# Substitutions in a nanobody modelled against ammonia monooxygenase

Target, ammonia monooxygenase: MPKVNFCNNNKSLLFDCPGCKYPHKVNVEAFEDQPVWQYNGNADSPTISPSIRVKWDEGDDHRQCCCHSFVTDGKIQFLNDCTHALAGQTVELPDWSCL

Starting nanobody (numbered sequentially along the chain): EVQLVESGGGVVQPGGSLRLSCAASGFTLSDYAMYWYRQAAGIERELIARIIEDVEPNYVDSVKGRFTISRDNSENTMYLQMNSLRAEDTGLYYCAKGGVFEGFYGRPDIWGQGTLVTVSS

In silico complex, binder last:
């Protein structure tokens, strides 16, 4: 079962982040001067490089949040600067179809 | 002003069908992740279905095969077709718009008021 899916006219990939509990989107082709990632073309065992870092503010107090990871061979390795419960852990990416 | 308005809830017998609507105003619905949640009495809201861009919709196992999410971009409206309804489907149904952060489809940031679905004999 695929762990990633194309969107944005096949210029981007979506996957479910088990740390954030929401989808991440990365560009795999040039789009509007945004960063571009390399993708190994294997939706069942994706490798996406380089690392993926998403930062946002959450709540009325603007708490700073971060999700920072490497995706290799269908696994996601979270770095220690993640602000979610899976910081520092490596887990399997979920199948995209499993909500 | 950004707004979501649900409609189509009601009382049905087990095995019946309902179609819920979620009309969006103030934004283009197809530019965001869109969600259906439901809330039974005494329980936190649960995500049951999502539709994101041109990707196939996703469902939780408890509704898969019975519920179908869709949208009509010309009407800026999302739908939930609910078939083979069961008593455990009783609850308040909400649509929600996902926030967008760079590289990330975020938590719902705008919610509708909810529409009540009651499945009873």
């Amino acid at each position: 079962m695929p762990k990633v899916n194309f969107c944005n006219n096949n210029k981007s990939l979506l996957f479910d982040c088990p740390g954030c509990k929401y989808p991440h989107k990365v560009n795999v082709e040039a789009f509007e001067d945004q960063p571009v990632w390399q993708y190994n073309g294997n939706a069942d065992s994706p490798t996406i490089s380089p690392s993926i870092r998403v930062k946002w503010d959450e709540g009325d107090d603007h708490r700073q949040c971060c999700c920072h990871s490497f995706v290799t061979d269908g696994k996601i390795q979270f770095l220690n600067d993640c602000t979610h419960a899976l910081a520092g852990q490596t887990v399997e990416l979920p199948d995209w179809s499993c909500l | 002003e950004v707004q979501l308005v649900e409609s189509g809830g009601g009382v049905v017998q087990p095995g019946g069908s309902l179609r819920l609507s979620c009309a969006a105003s103030g934004f283009t619905l197809s530019d965001y992740a869109m969600y259906w949640y439901r809330q039974a009495a005494g329980i936190e809201r649960e995500l049951i279905a999502r539709i994101i861009e041109d990707v196939e919709p996703n469902y939780v196992d408890s509704v898969k095969g019975r519920f179908t999410i869709s949208r009509d971009n010309s009407e800026n409206t999302m739908y939930l077709q609910m078939n083979s309804l069961r008593a455990e489907d009783t609850g308040l149904y909400y649509c929600a718009k996902g926030g967008v952060f760079e590289g990330f489809y975020g938590r719902p940031d705008i919610w509708g008021q909810g529409t009540l679905v009651t499945v009873s004999s």

All structures were computed, and the effect of each substitution was judged from those predictions rather than measured.

(1) V55A+R107K was predicted to improve binding over the starting design. In CDR2, Val55 had rested against target Asn5 and Trp96, whereas the smaller alanine only grazed that surface. Neighbouring Asp54 now reached target Cys7 and the Asn8 backbone, suggesting that the loop had room to settle closer. In CDR3, Lys107 kept the arginine's salt bridge to target Glu58. This design became the reference, the running best on which further substitutions were made.

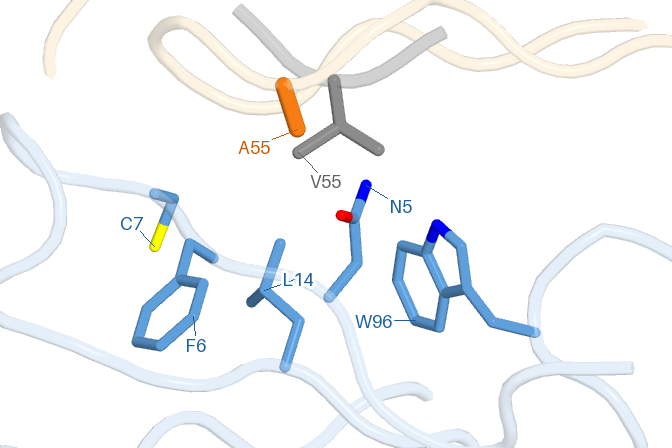
V55A beside target Asn5, Cys7 and Trp96, with the old side chain gray, the new one orange and target residues blue. Here and below, any dashes link polar atoms that lie close in one sampled model; the discussion ignores those that don't recur across predictions.

(2) E56P+G98A ranked higher than the reference. In CDR2, Glu56 had hardly reached target Asn5; proline packed against it and formed a backbone hydrogen bond to target Trp96, perhaps by stiffening the loop in a suitable shape. CDR3 position 98 made no lasting target contact as either glycine or alanine, so any contribution was probably indirect. Both substitutions were carried forward.

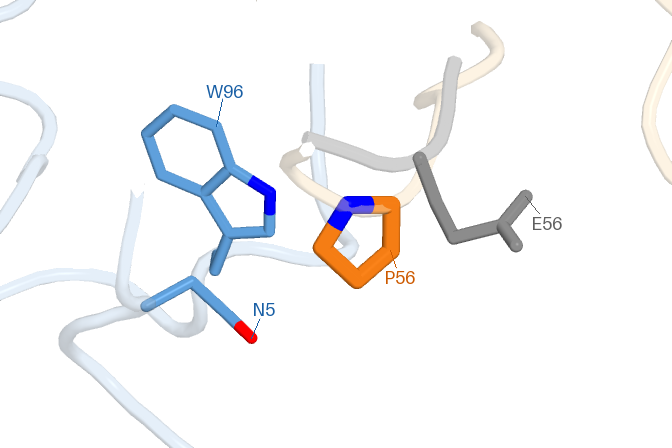
E56P with target Asn5 and Trp96.

(3) With E53Y+D54M, computed binding went down sharply. In CDR2, Glu53 had formed a salt bridge to target Lys25 and a hydrogen bond to the target Asn8 backbone, and tyrosine offered only packing in their place. Met54 lost the aspartate's hydrogen bonds to the backbone of target Asn8 and Asn9. This patch appeared to suit polar bonding better than added bulk.

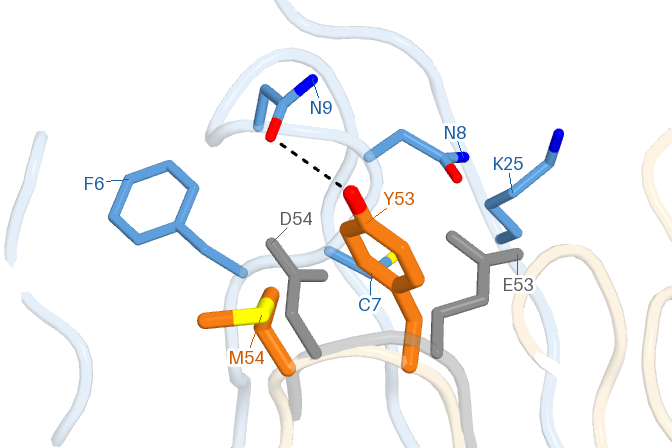
E53Y+D54M with target Cys7, Asn8, Asn9 and Lys25.

(4) Predicted binding was much weaker for R50N+F101M. Arg50 in CDR2 had paired with target Asp16 while lying against target Trp96 and Leu99. The short, neutral asparagine kept only a faint contact with that leucine. In CDR3, Met101 still met target Trp56, as phenylalanine had. Loss of the arginine was the likelier cause, although the substitutions were not separated.

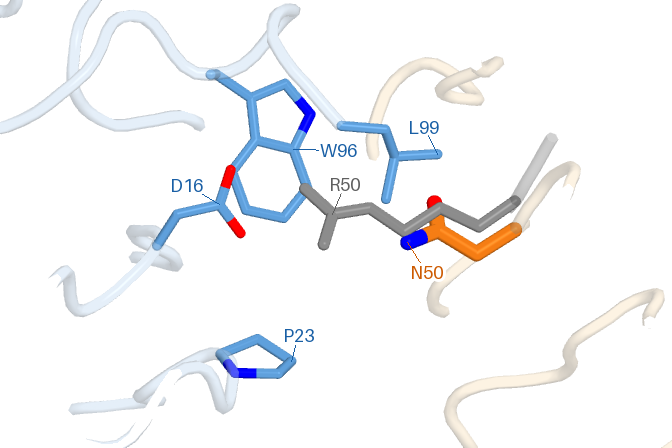
R50N with target Asp16, Trp96 and Leu99.

(5) E53G+P56A was predicted to impair binding. Glycine gave up all the steady contacts of Glu53, including the salt bridge to target Lys25. Ala56 only brushed target Asn5 and lacked the proline's backbone hydrogen bond to target Trp96. Both substitutions may also have made CDR2 more flexible.

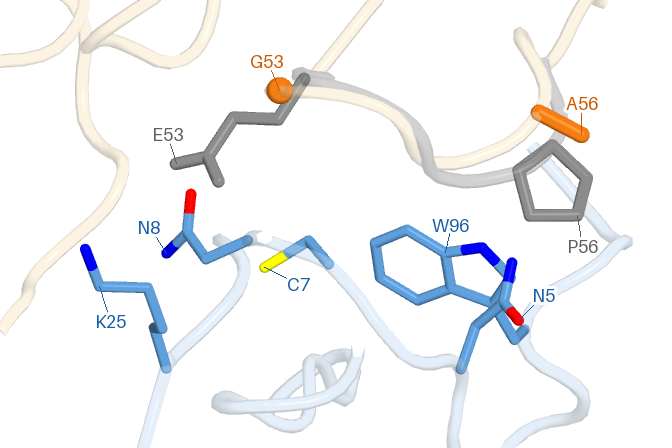
E53G+P56A with target Asn5, Cys7, Asn8, Lys25 and Trp96.

(6) F101V+Y105W ranked far lower. In CDR3, Val101 retained contact with target Trp56, and Trp105 kept the tyrosine's backbone hydrogen bond to target Pro23. One side chain had shrunk and the other had grown, but the contacts did not explain the decline.

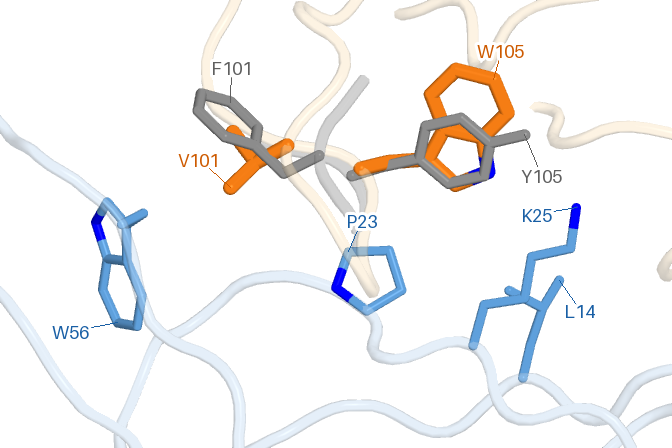
F101V+Y105W with target Leu14, Pro23, Lys25 and Trp56.

(7) A55K+Y105I was predicted to destabilize the complex greatly. Lys55 reached target Asn5 and the Phe6 backbone, but binder Glu53 lost its salt bridge. CDR3 appeared to slip along the target: Ile105 lay against target Tyr22, His24, Val54 and Trp56, the site binder Phe104 held in the reference, and the backbone bond to target Pro23 passed to binder Gly106. The new contacts apparently did not repay this rearrangement.

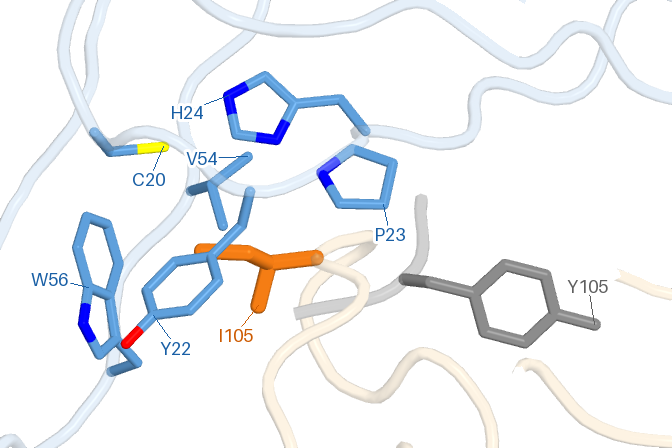
Y105I with target Tyr22, Pro23, His24, Val54 and Trp56, the old binder laid onto the new pose.

(8) Computed binding went down with P56L+G106V. Leucine lost the proline's close fit to target Asn5 and its backbone bond to target Trp96. In CDR3, Gly106 had skimmed target Tyr22; valine packed against target Trp56, but binder Gly103 lost its backbone bond to target Lys25. Proline and glycine both have unusual backbone preferences, so either replacement could have distorted its loop.

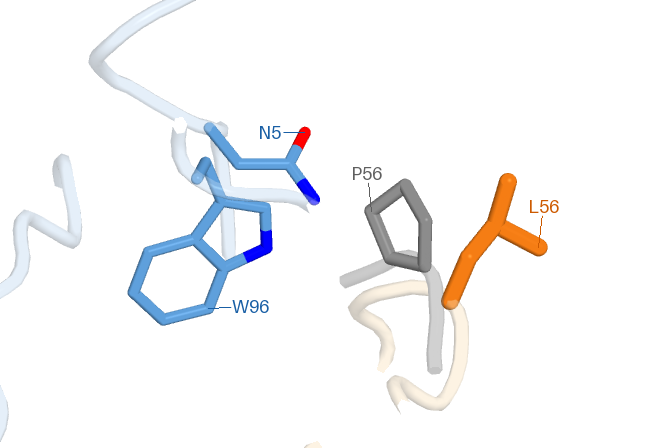
P56L with target Asn5 and Trp96.

(9) E53F+K107M gave weaker predicted binding. Phe53 lay against target Cys7 and Lys25 but could not reproduce the glutamate's salt bridge, and the hydrogen bond to target Asn8 was lost. Met107 kept the lysine's contact with target Tyr22 and added target Trp56. As in design 3, aromatic packing at position 53 seemed a poor exchange for polar bonds, although the loss of charge at 107 may also have mattered.

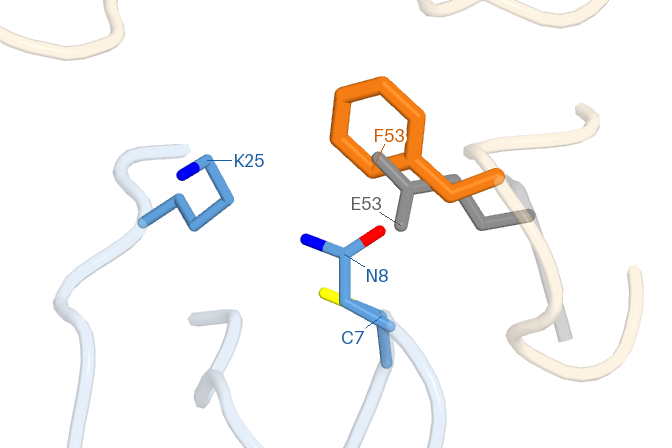
E53F with target Cys7, Asn8 and Lys25.

(10) A55V+K107R, which restored two starting residues, ranked far lower. Val55 again pressed against target Asn5 and Trp96, while binder Pro56 lost its packing on that asparagine. Arg107 made a salt bridge to target Glu58 that lysine lacked in this reference. Because such a bridge would normally help, crowding by valine was a plausible explanation.

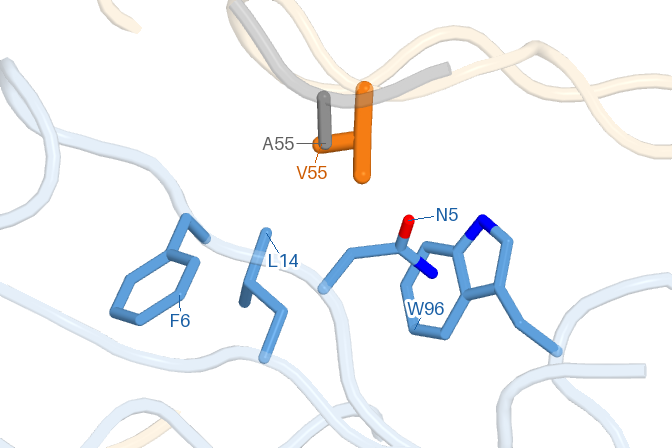
A55V with target Asn5, Phe6, Leu14 and Trp96.

(11) R50T+Y105I was predicted to impair binding severely. Threonine lost the arginine's salt bridge to target Asp16 and its packing against target Trp96 and Leu99. Ile105 contacted target Leu14 and Lys25 but lacked the backbone bond to target Pro23, and the bond between binder Gly103 and target Lys25 also disappeared. Both loops lost polar anchors, so neither substitution could be blamed alone.

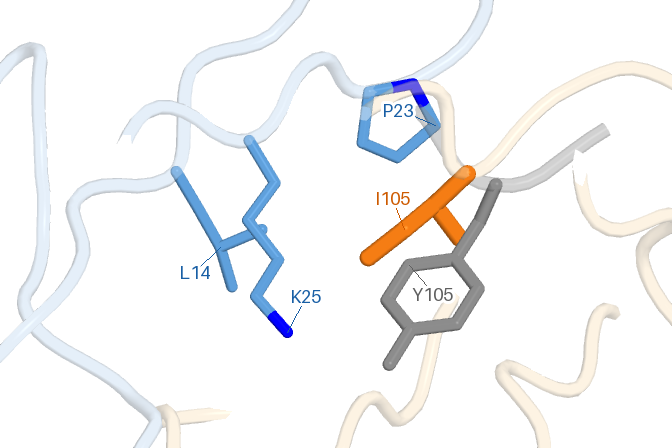
Y105I with target Leu14, Pro23 and Lys25.

(12) Predicted binding was stronger with N58S+F101Y. In CDR2, Ser58 kept the asparagine's hydrogen bond to the target Trp96 backbone and its contact with target Leu99, and added target Ser97. Adjacent binder Tyr59 formed backbone bonds to target Ser97 and Leu99, and binder Arg50 regained a bond to the target Trp96 backbone, while binder Asp54 lost its hydrogen bonds. Tyr101 packed against target Trp56, as phenylalanine had. Closer pairing with the end of the target chain may have supplied the gain. This design became the reference.

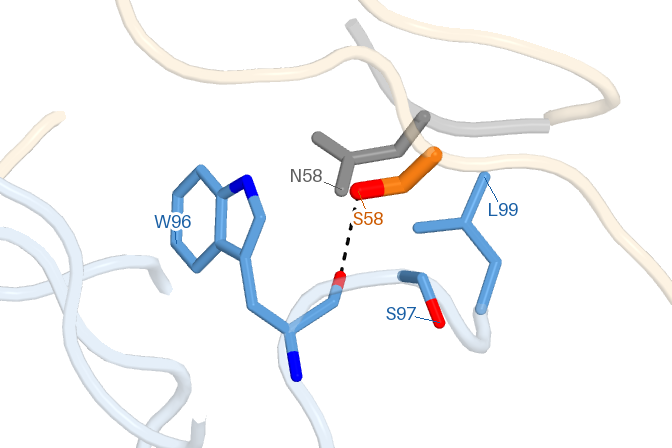
N58S with target Trp96, Ser97 and Leu99.

(13) P56G+K107M sent computed binding steeply down. Glycine lost the proline's packing on target Asn5 and Trp96 and its backbone bond, and nearby binder Ser58 and Tyr59 also lost hydrogen bonds. Met107 stayed against target Tyr22 but could not form the salt bridge to target Glu58 that lysine made in this reference. Renewed bonds from binder Asp54 did not compensate.

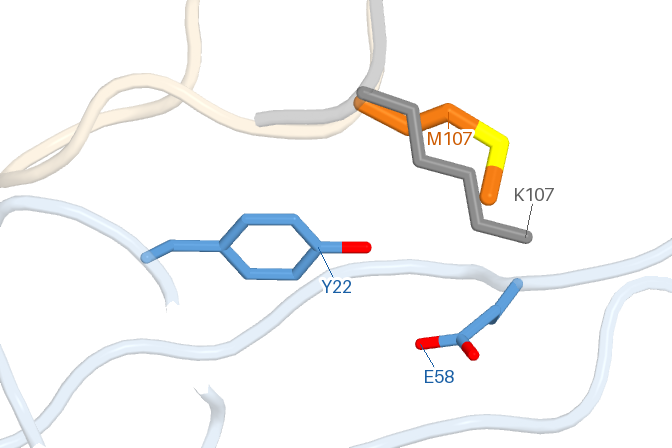
K107M with target Tyr22 and Glu58.

(14) E53G+S58N was predicted to destabilize the complex substantially. Gly53 lost the salt bridge to target Lys25 and the hydrogen bond to target Asn8. Asn58 still bonded to the target Trp96 backbone, but binder Tyr59 no longer paired with target Ser97 and Leu99. Every design that replaced Glu53 had ranked lower, consistent with a need for its carboxylate.

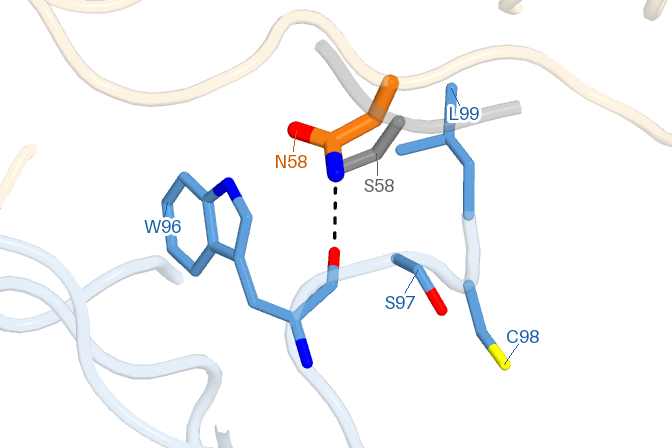
S58N with target Trp96, Ser97, Cys98 and Leu99.

(15) R50G+D54R ranked far below the reference. It removed the arginine that engaged target Asp16, Trp96 and Leu99, and reversed the charge of a residue lying loosely beside target Phe6 to Asn9. The binder could not be placed reliably on the target, so no new contacts could be interpreted.

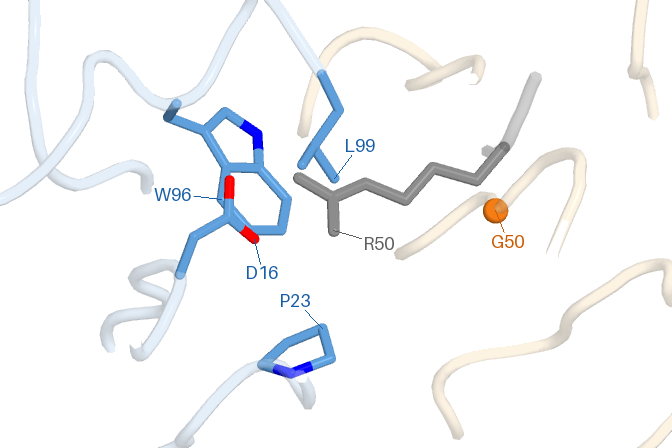
R50G with target Asp16, Trp96 and Leu99.

(16) S58N+K107R left predicted binding essentially unchanged. Asn58 made the same contacts as serine, and Arg107 kept the salt bridge to target Glu58 while adding a hydrogen bond to target Tyr22. Binder Asp54 regained its bonds as other CDR2 contacts with target Trp96 were lost. Unless opposing effects cancelled, this tolerance suggested that Ala55 and Tyr101 had contributed to the earlier gains. The reference was retained.

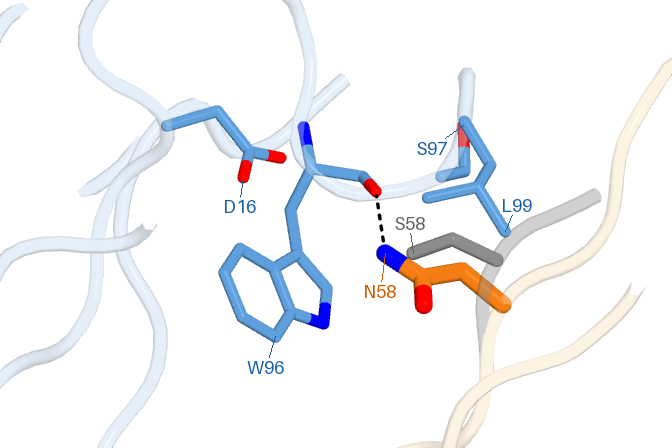
S58N with target Asp16, Trp96, Ser97 and Leu99.

(17) Predicted binding was far weaker with S58E+F104Y. Phe104 in CDR3 had sat among target Tyr22, His24, Val54 and Trp56. Tyrosine shifted toward target Lys25 and lost target Tyr22 and Trp56, suggesting that its hydroxyl fitted poorly. Glu58 still bonded to target Trp96 but lost target Ser97, and binder Pro56 lost its backbone bond. Either substitution could have been responsible.

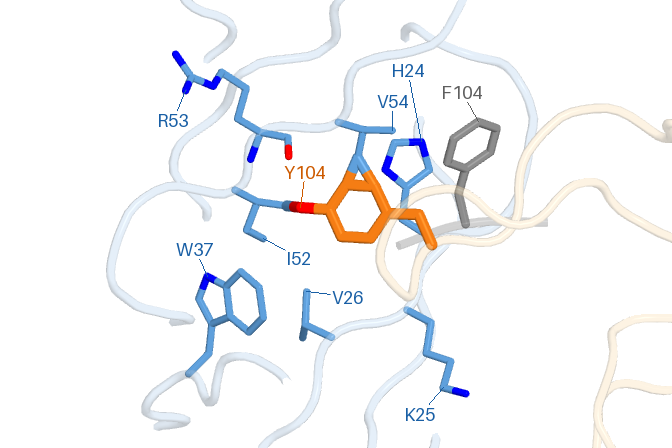
F104Y with target His24, Lys25 and Val54.

(18) Y101R+G106V ranked lower. Arg101 remained against target Trp56, and Val106 also reached it. As in design 8, valine at 106 coincided with loss of the backbone bond between binder Gly103 and target Lys25, which suggested that glycine helped preserve the shape of CDR3. Binder Tyr59 also lost its backbone pairing.

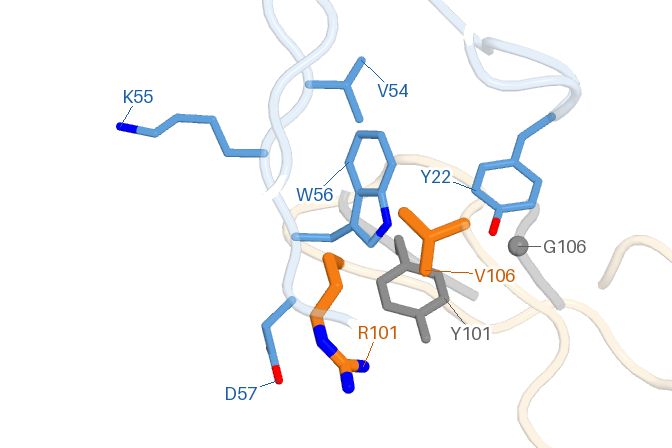
Y101R+G106V with target Tyr22, Val54, Lys55 and Trp56.

Design 12 was the best overall, carrying V55A+E56P+N58S+G98A+F101Y+R107K. It ranked far higher than the starting nanobody, and its interface was predicted with confidence.

Final nanobody: EVQLVESGGGVVQPGGSLRLSCAASGFTLSDYAMYWYRQAAGIERELIARIIEDAPPSYVDSVKGRFTISRDNSENTMYLQMNSLRAEDTGLYYCAKAGVYEGFYGKPDIWGQGTLVTVSS

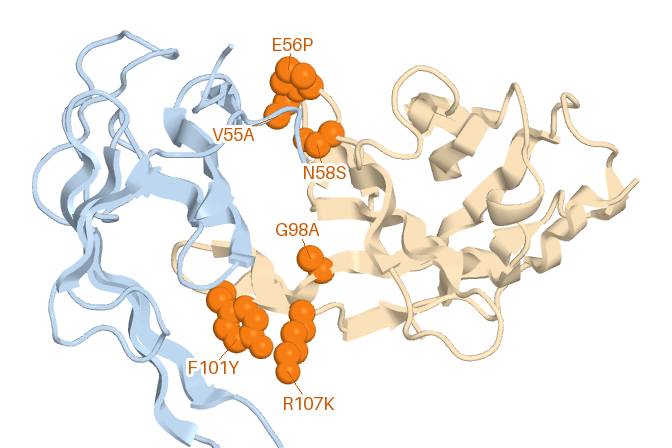
The final complex, with the target pale blue, the binder pale orange and side chains that differ from the start as orange spheres.

Because substitutions came in pairs, the preferences at single positions remained inferences. In CDR2, the predictions favored a long, positive Arg50 against target Asp16, Trp96 and Leu99, and an acidic Glu53 facing target Lys25 and Asn8. They favored a small Ala55 and a rigid Pro56 beside target Asn5 and Trp96. Serine or asparagine suited position 58, next to the backbone pairing of binder Tyr59, while framework Leu47 and Val60 provided hydrophobic cover for target Leu99.

In CDR3, the predictions favored an aromatic residue at 101 against target Trp56, Phe104 among target Tyr22, His24, Val54 and Trp56, and a positive residue at 107 near target Glu58. Binder Gly103 and Tyr105 held the backbone of target Lys25 and Pro23, with glycine preferred at 106. Designs ranked lower when they removed the charges at 50, 53 or 107, enlarged 55 or 106, or replaced Pro56, Phe104 or Tyr105, even where the new side chain gained packing of its own.